# Substitutions in a minibinder for a glutaredoxin-like protein

The target is a glutaredoxin-like protein of the YruB family, from Thermotogota.

Target sequence: MYKITVYTAPGCPYCVKVKSYLRELGLKFTEVDVSKSQKDAEKLVRRTGQTGVPVVEIGNQLVIGFDRARIDKLLGVR

Starting binder sequence: SSEAREMARRIREAIAELRRVADDELSRKVIESAERLLRSGDEERLIAEYAFVYDILRIFIRARARR

This is the structural model for those sequences.
Amino acid sequence: MYKITVYTAPGCPYCVKVKSYLRELGLKFTEVDVSKSQKDAEKLVRRTGQTGVPVVEIGNQLVIGFDRARIDKLLGVR
Amino acid sequence: SSEAREMARRIREAIAELRRVADDELSRKVIESAERLLRSGDEERLIAEYAFVYDILRIFIRARARR
Repeated sequence: MYKITVYTAPGCPYCVKVKSYLRELGLKFTEVDVSKSQKDAEKLVRRTGQTGVPVVEIGNQLVIGFDRARIDKLLGVR
Repeated sequence: SSEAREMARRIREAIAELRRVADDELSRKVIESAERLLRSGDEERLIAEYAFVYDILRIFIRARARR
């Protein structure tokens, strides 16, 4: 079972949407607020080359934004 | 809209501040990403991404300014 981490920031509407979607699927995830962790913010920029949230980490794969099709594919849903 | 213009102004100011305190590769990527957002002219995208883009800029500024 893949570990799921959602990188978020305060006041992020699509972060709310992606979390709601994961909850609808019955999936547990860790939430990381990148505004409170310099280390996590720098790691995200290093791995993605950009600063957008949400970013969903599934295993070792990153999904930038609420890309439902990509999330479904990586999780084997649908 | 006046909300999007204010957000863009704050991002531009933060970009300028980060440039003054840092020239490392990660800082340049943060600046480029923020500038791409501003150049897009997409107000809906700017409003949706503003909180994170602005917070990331501030985080990098604080980290580099402490030196």

All structures and outcomes here come from computed models and their interface scores, and none from experiment.

1. What happens when the binder's third helix takes A to I at position 48, I to L at position 56 and F to Y at position 60? The variant is inferior by the score. It gains a branched side chain, reshapes another and adds a ring hydroxyl, but neither version has a reliable placement on the target, so contacts cannot explain the decline. The starting design remains the parent sequence, on which the next round builds.

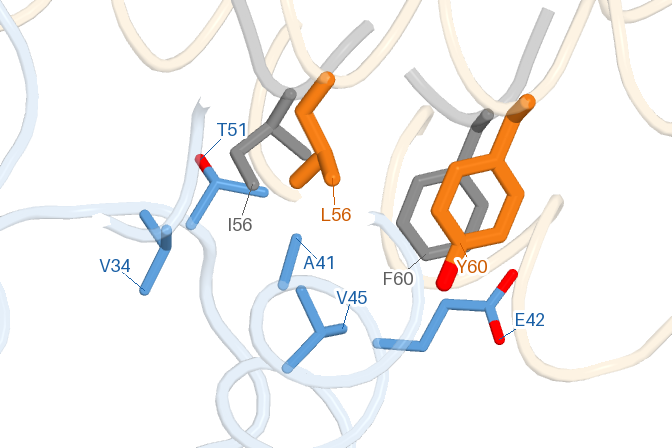
I to L at position 56 and F to Y at position 60, with old side chains gray, new ones orange, and target residues including A41, E42 and T51 blue. In every panel, a dashed line is a polar contact in that particular model; the text goes by what most predictions agree on, which may be fewer bonds.

2. Suppose we bring in long, charged side chains: S to R at position 33, D to E at position 55 and I to K at position 59? By the model, this design is less likely to bind. The second and third helices both gain positive charge, yet no dependable binding arrangement emerges, and the substitutions are dropped.

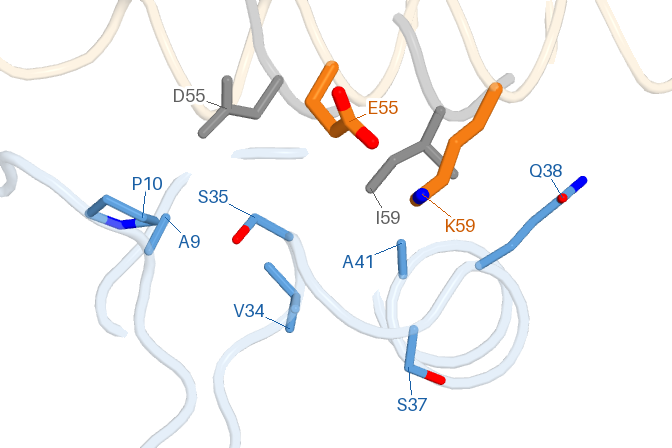
I to K at position 59 and D to E at position 55, with target V34, S35 and Q38.

3. How about I to Q at position 59 alone? The score is essentially unchanged. Trading a branched hydrocarbon for an amide offers hydrogen bonding, but the binder's placement stays uncertain, and the parent sequence keeps I59.

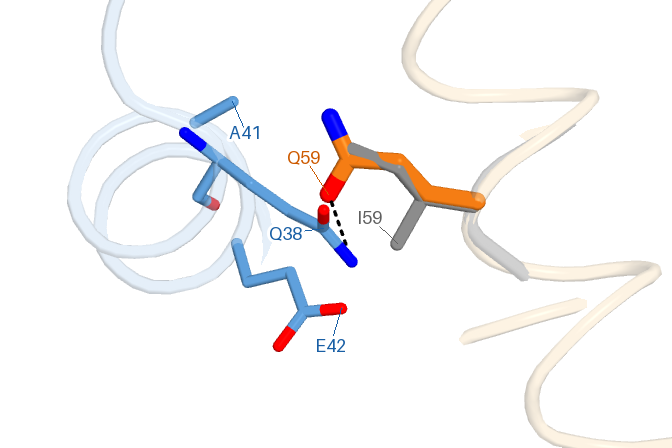
I to Q at position 59, with the old binder overlaid on the new pose and target Q38, A41 and E42.

4. What does A to M at position 48 do? The model finds the design about as likely to bind as before. A contact can now be assigned, as the long, nonpolar binder M48 rests against target Y14. That contact brings no clear gain here, so A48 stays.

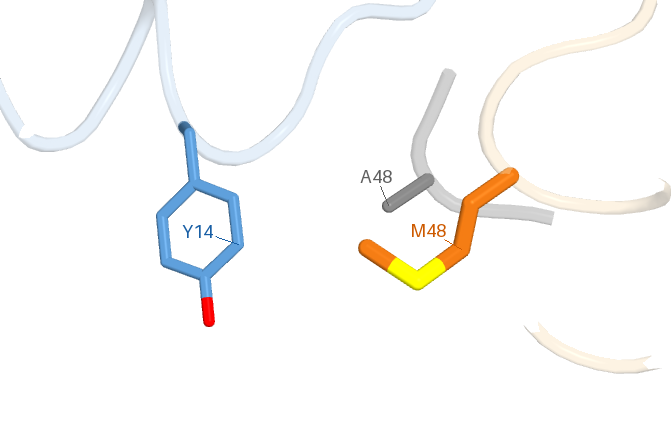
A to M at position 48, with target Y14.

5. What would you expect from L to E at position 26, F to M at position 52 and I to S at position 59? The score rates the result inferior, and it is set aside. Giving up an aromatic ring and two aliphatic side chains may cost useful nonpolar surface, though there is no trustworthy complex to check this against.

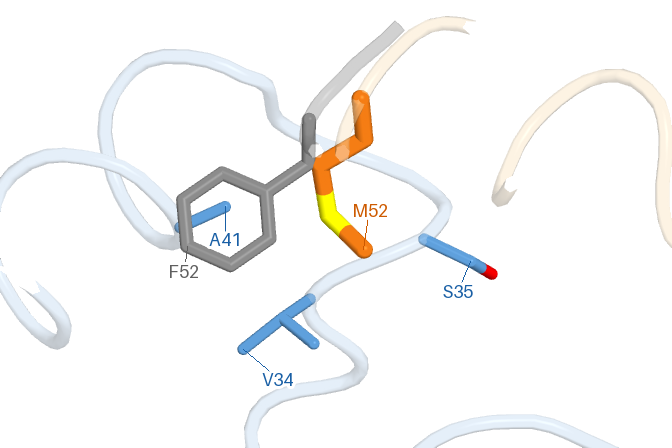
F to M at position 52, with the old binder overlaid on the new pose and target V34, S35 and A41.

6. And S to K at position 33 by itself? Binding becomes less likely, by the model, so S33 is retained. Arginine here was also part of an inferior design in round 2, which suggests that long, positive side chains suit this spot poorly. No reliable contacts show why.

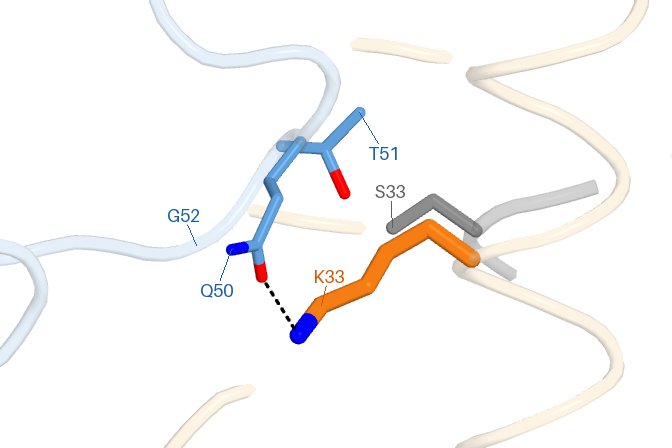
S to K at position 33, with target Q50, T51 and G52.

7. Where do V to N at position 30, D to L at position 55 and I to N at position 59 lead? They give a design that is inferior by the score and is not kept. Two nonpolar residues become short amides and an acid becomes nonpolar, but with the docking unresolved, the cause is unknown.

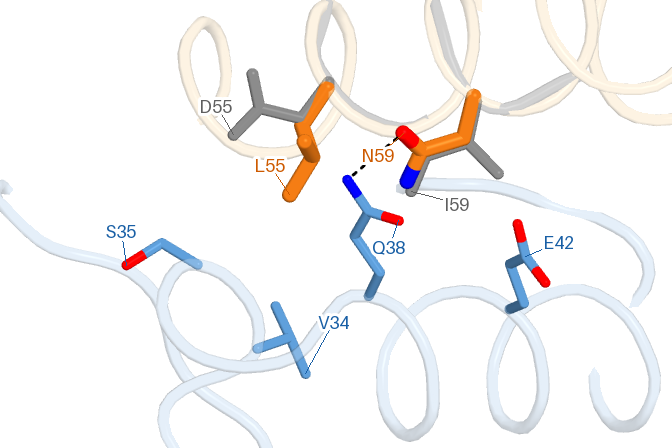
I to N at position 59 and D to L at position 55, with the old binder overlaid on the new pose and target V34, S35 and Q38.

8. What if we pair I to M at position 59 with F to Q at position 60? The model considers this variant less likely to bind, and the parent sequence stands. Losing the ring at position 60 might matter, but the substitutions come together and neither design settles convincingly on the target.

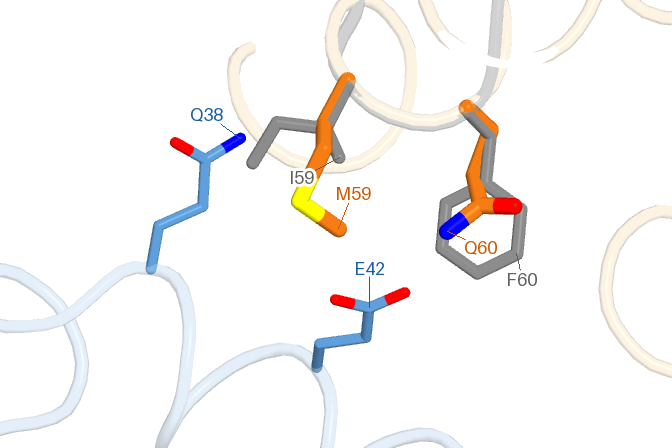
I to M at position 59 and F to Q at position 60, with the old binder overlaid on the new pose and target Q38 and E42.

9. How does the binder fare with K to V at position 29 and I to M at position 56? It is superior by the score and becomes the parent sequence. The previously uncertain complex now has a defined interface: binder V29 lies against target V45, and binder M56 meets target A41 and T51. Flexible, unbranched methionine may fit these small residues better than isoleucine, although this round cannot separate its effect from the valine's.

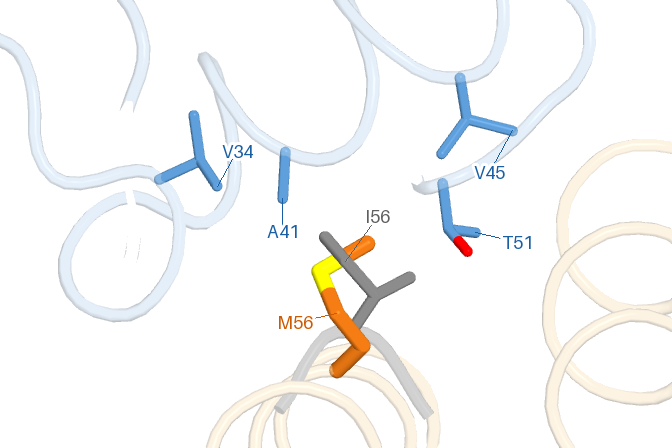
I to M at position 56, with target A41, V45 and T51.

10. In this background, what comes of repeating I to Q at position 59? The design is more likely to bind, by the model, and Q59 is carried forward. Binder I59 simply rested against target S35, Q38 and A41, whereas glutamine hydrogen-bonds to target Q38 and the backbone of V34.

    Other contacts shift too. Binder L26, V30 and F60 gain contact with target E42, T51 and Q38, respectively. Meanwhile, target T51 loses its hydrogen bond with binder S33 and its contact with binder M56, and binder F52 leaves target V34. Since the same substitution was neutral in round 3, the amide probably helps only when the rest of the interface holds it near its partners.

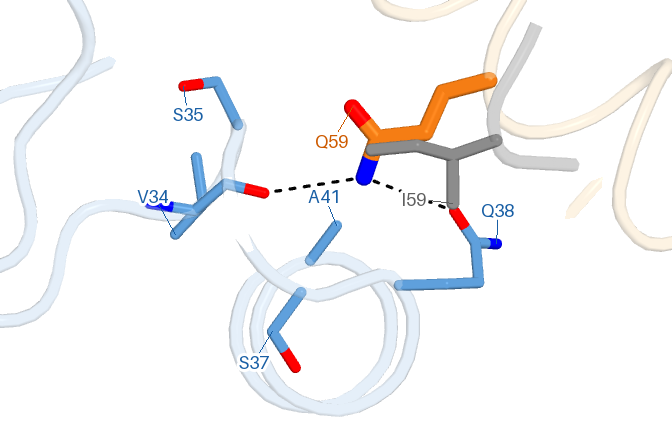
I to Q at position 59, with target V34, S35 and Q38.

11. What follows from Q to N at position 59, F to D at position 60 and A to G at position 63? By the score, the variant is far inferior, and it is discarded. In the parent sequence, all three residues engage target Q38, and binder F60 also touches target E42. Now no placement is credible. Asparagine may be too short for the hydrogen bonds, aspartate may repel E42, and glycine may loosen the helix.

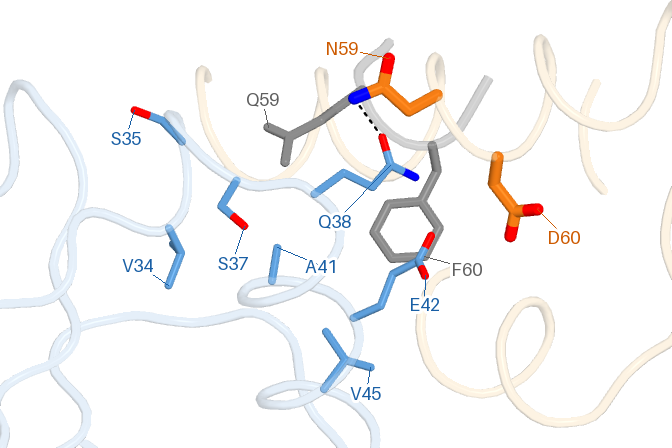
Q to N at position 59 and F to D at position 60, with target V34, Q38 and E42.

12. How would you judge F to Y at position 52, M to E at position 56 and R to A at position 64? The model makes binding far less likely, so none is kept. Before, binder F52 nestled against target A9, T51 and V53, binder M56 touched target A41, and binder R64 formed a salt bridge with target E42. The variant has no well-defined complex. Alanine cannot make that bridge, and glutamate may be costly to bury beside A41, but the tyrosine's share is unknown.

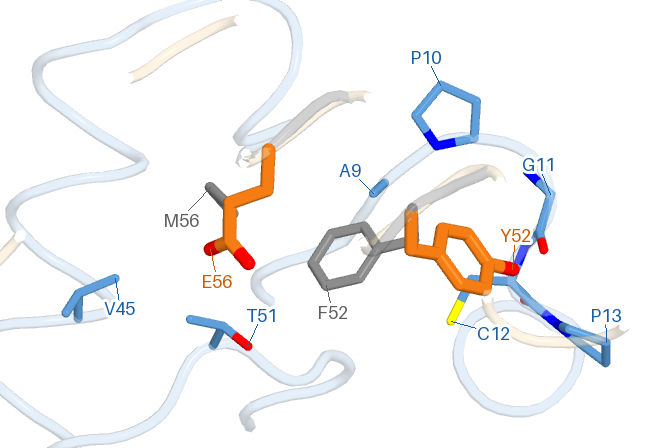
F to Y at position 52 and M to E at position 56, with the variant overlaid on the earlier pose and target A9, V45 and T51.

13. What about V to R at position 29, Q to V at position 59 and F to I at position 60? This combination is far inferior by the score, leaving the parent sequence in place. Binder V29 had contacted target V45 and Q50, but the new side chains cannot be located with confidence. Valine at position 59 cannot reproduce glutamine's hydrogen bonds, and isoleucine lacks the flat ring of F60, so several losses may add up.

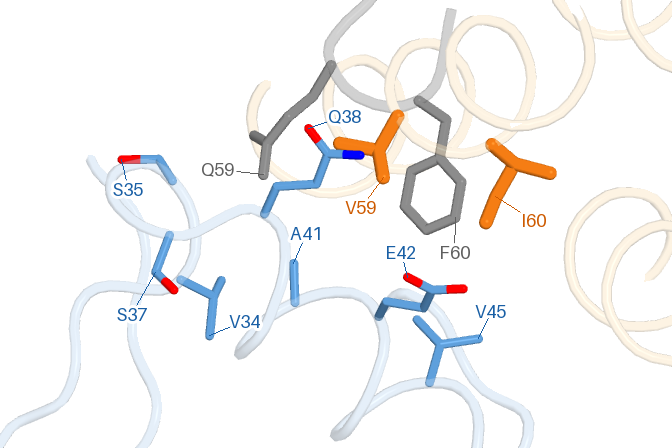
Q to V at position 59 and F to I at position 60, with target V34, Q38 and E42.

14. Suppose we combine M to F at position 56 with Q to V at position 59? The design is much less likely to bind, by the model, and is dropped. Its position on the target becomes uncertain. A rigid ring may crowd target A41 where methionine fitted, or the missing amide at position 59, shared with round 13, may account for the decline.

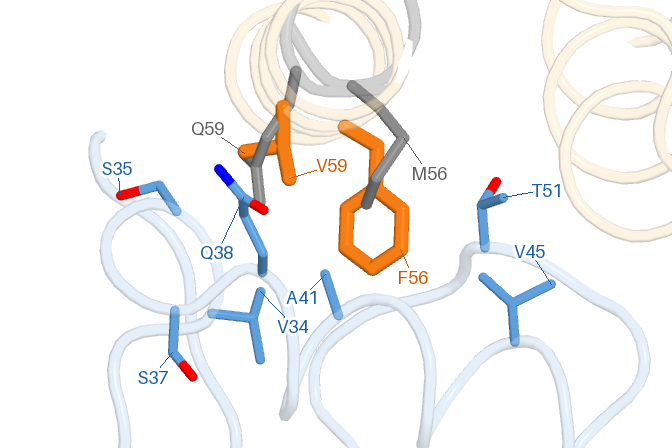
M to F at position 56 and Q to V at position 59, with target Q38, A41 and T51.

15. What does F to Q at position 60 do on its own? It makes the design far inferior by the score, so F60 stays. The ring lay against target Q38 and E42, and with glutamine the predicted docking is no longer dependable. Those target residues have polar tips but hydrocarbon stems, which a broad nonpolar ring probably covers better than an amide does.

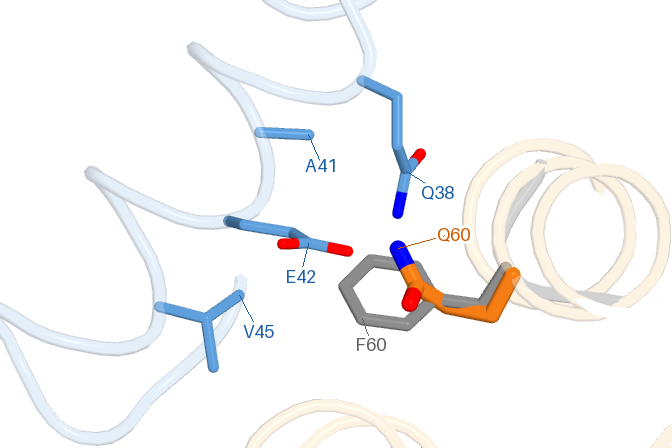
F to Q at position 60, with the variant overlaid on the earlier pose and target Q38 and E42.

16. And L to K at position 26? By the model, binding is far less likely, and L26 is retained. Leucine sat against target E42, V45 and R46, while the lysine variant finds no convincing placement. Lysine could in principle pair with E42, but poorer nonpolar packing and repulsion from R46 may outweigh that.

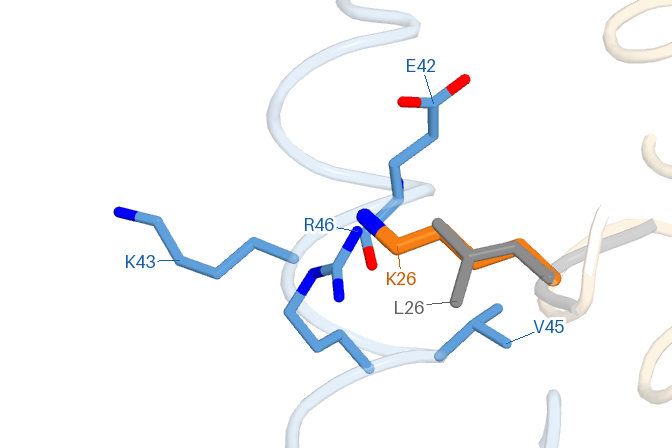
L to K at position 26, with the variant overlaid on the earlier pose and target E42, V45 and R46.

17. What results from V to K at position 29, A to M at position 48 and F to H at position 52? The design is far superior by the score, and all three are kept. Binder K29 retains valine's contact with target V45 and touches G49 in place of Q50. Binder M48 reaches target P13 and Y14, where alanine had no lasting contact. Binder H52 meets target A9 and V53 as phenylalanine did, but also hydrogen-bonds to the backbone of T51.

    Elsewhere, binder V30 gains contact with target V45, binder S33 hydrogen-bonds to the target's T51 backbone, and binder M56 touches T51 again. Histidine plausibly suits this site by combining a flat ring with polar nitrogens, and M48, neutral in round 4, may now extend an established interface. Still, no single substitution can be given the credit.

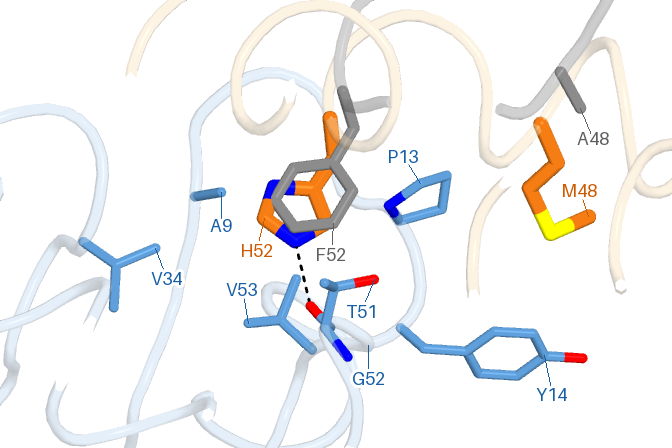
F to H at position 52 and A to M at position 48, with target P13, Y14, T51 and V53.

The best design overall comes from round 17: SSEAREMARRIREAIAELRRVADDELSRKVIESAERLLRSGDEERLIMEYAHVYDMLRQFIRARARR

It differs from the start at M48, H52, M56 and Q59, with position 29 back to its original lysine. Its interface is confidently predicted, and by the model it is far more likely to bind than the starting design.

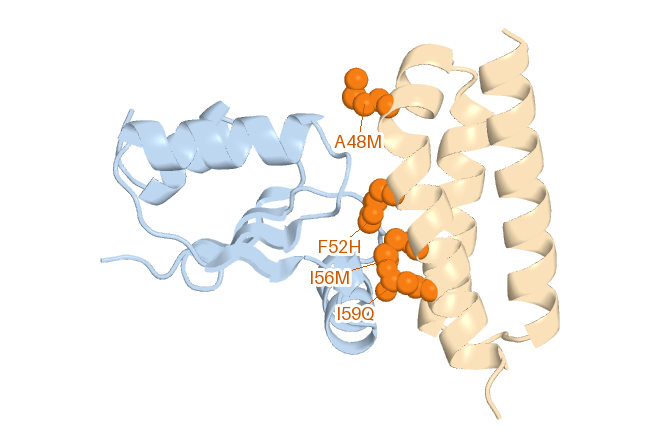
The whole final complex, with the target pale blue, the binder pale orange and side chains that differ from the start as orange spheres.

So what does this target want from a binder? The predictions favor nonpolar packing along the target helix that carries Q38, A41, E42, V45 and R46. Binder L26 and F60 have the clearest support, each from a single substitution, and V30 and a flexible M56 pack alongside them. At position 29, either valine or lysine can lie against target V45, while a long nonpolar residue at position 48 reaches target P13 and Y14.

They also favor polar groups with specific partners: binder Q59 for target Q38 and the V34 backbone, binder H52 and a small S33 for the target's T51 backbone, and binder R64 for target E42. Of these, Q59 alone is shown to bring a gain by itself, and only within an already defined interface.

The predictions argue against lysine at binder positions 26 and 33 and glutamine at position 60. Less certainly, because the substitutions came in groups, they disfavor an acid or a bulky ring at position 56, a shorter side chain in place of Q59, and loss of the positive charge at position 64.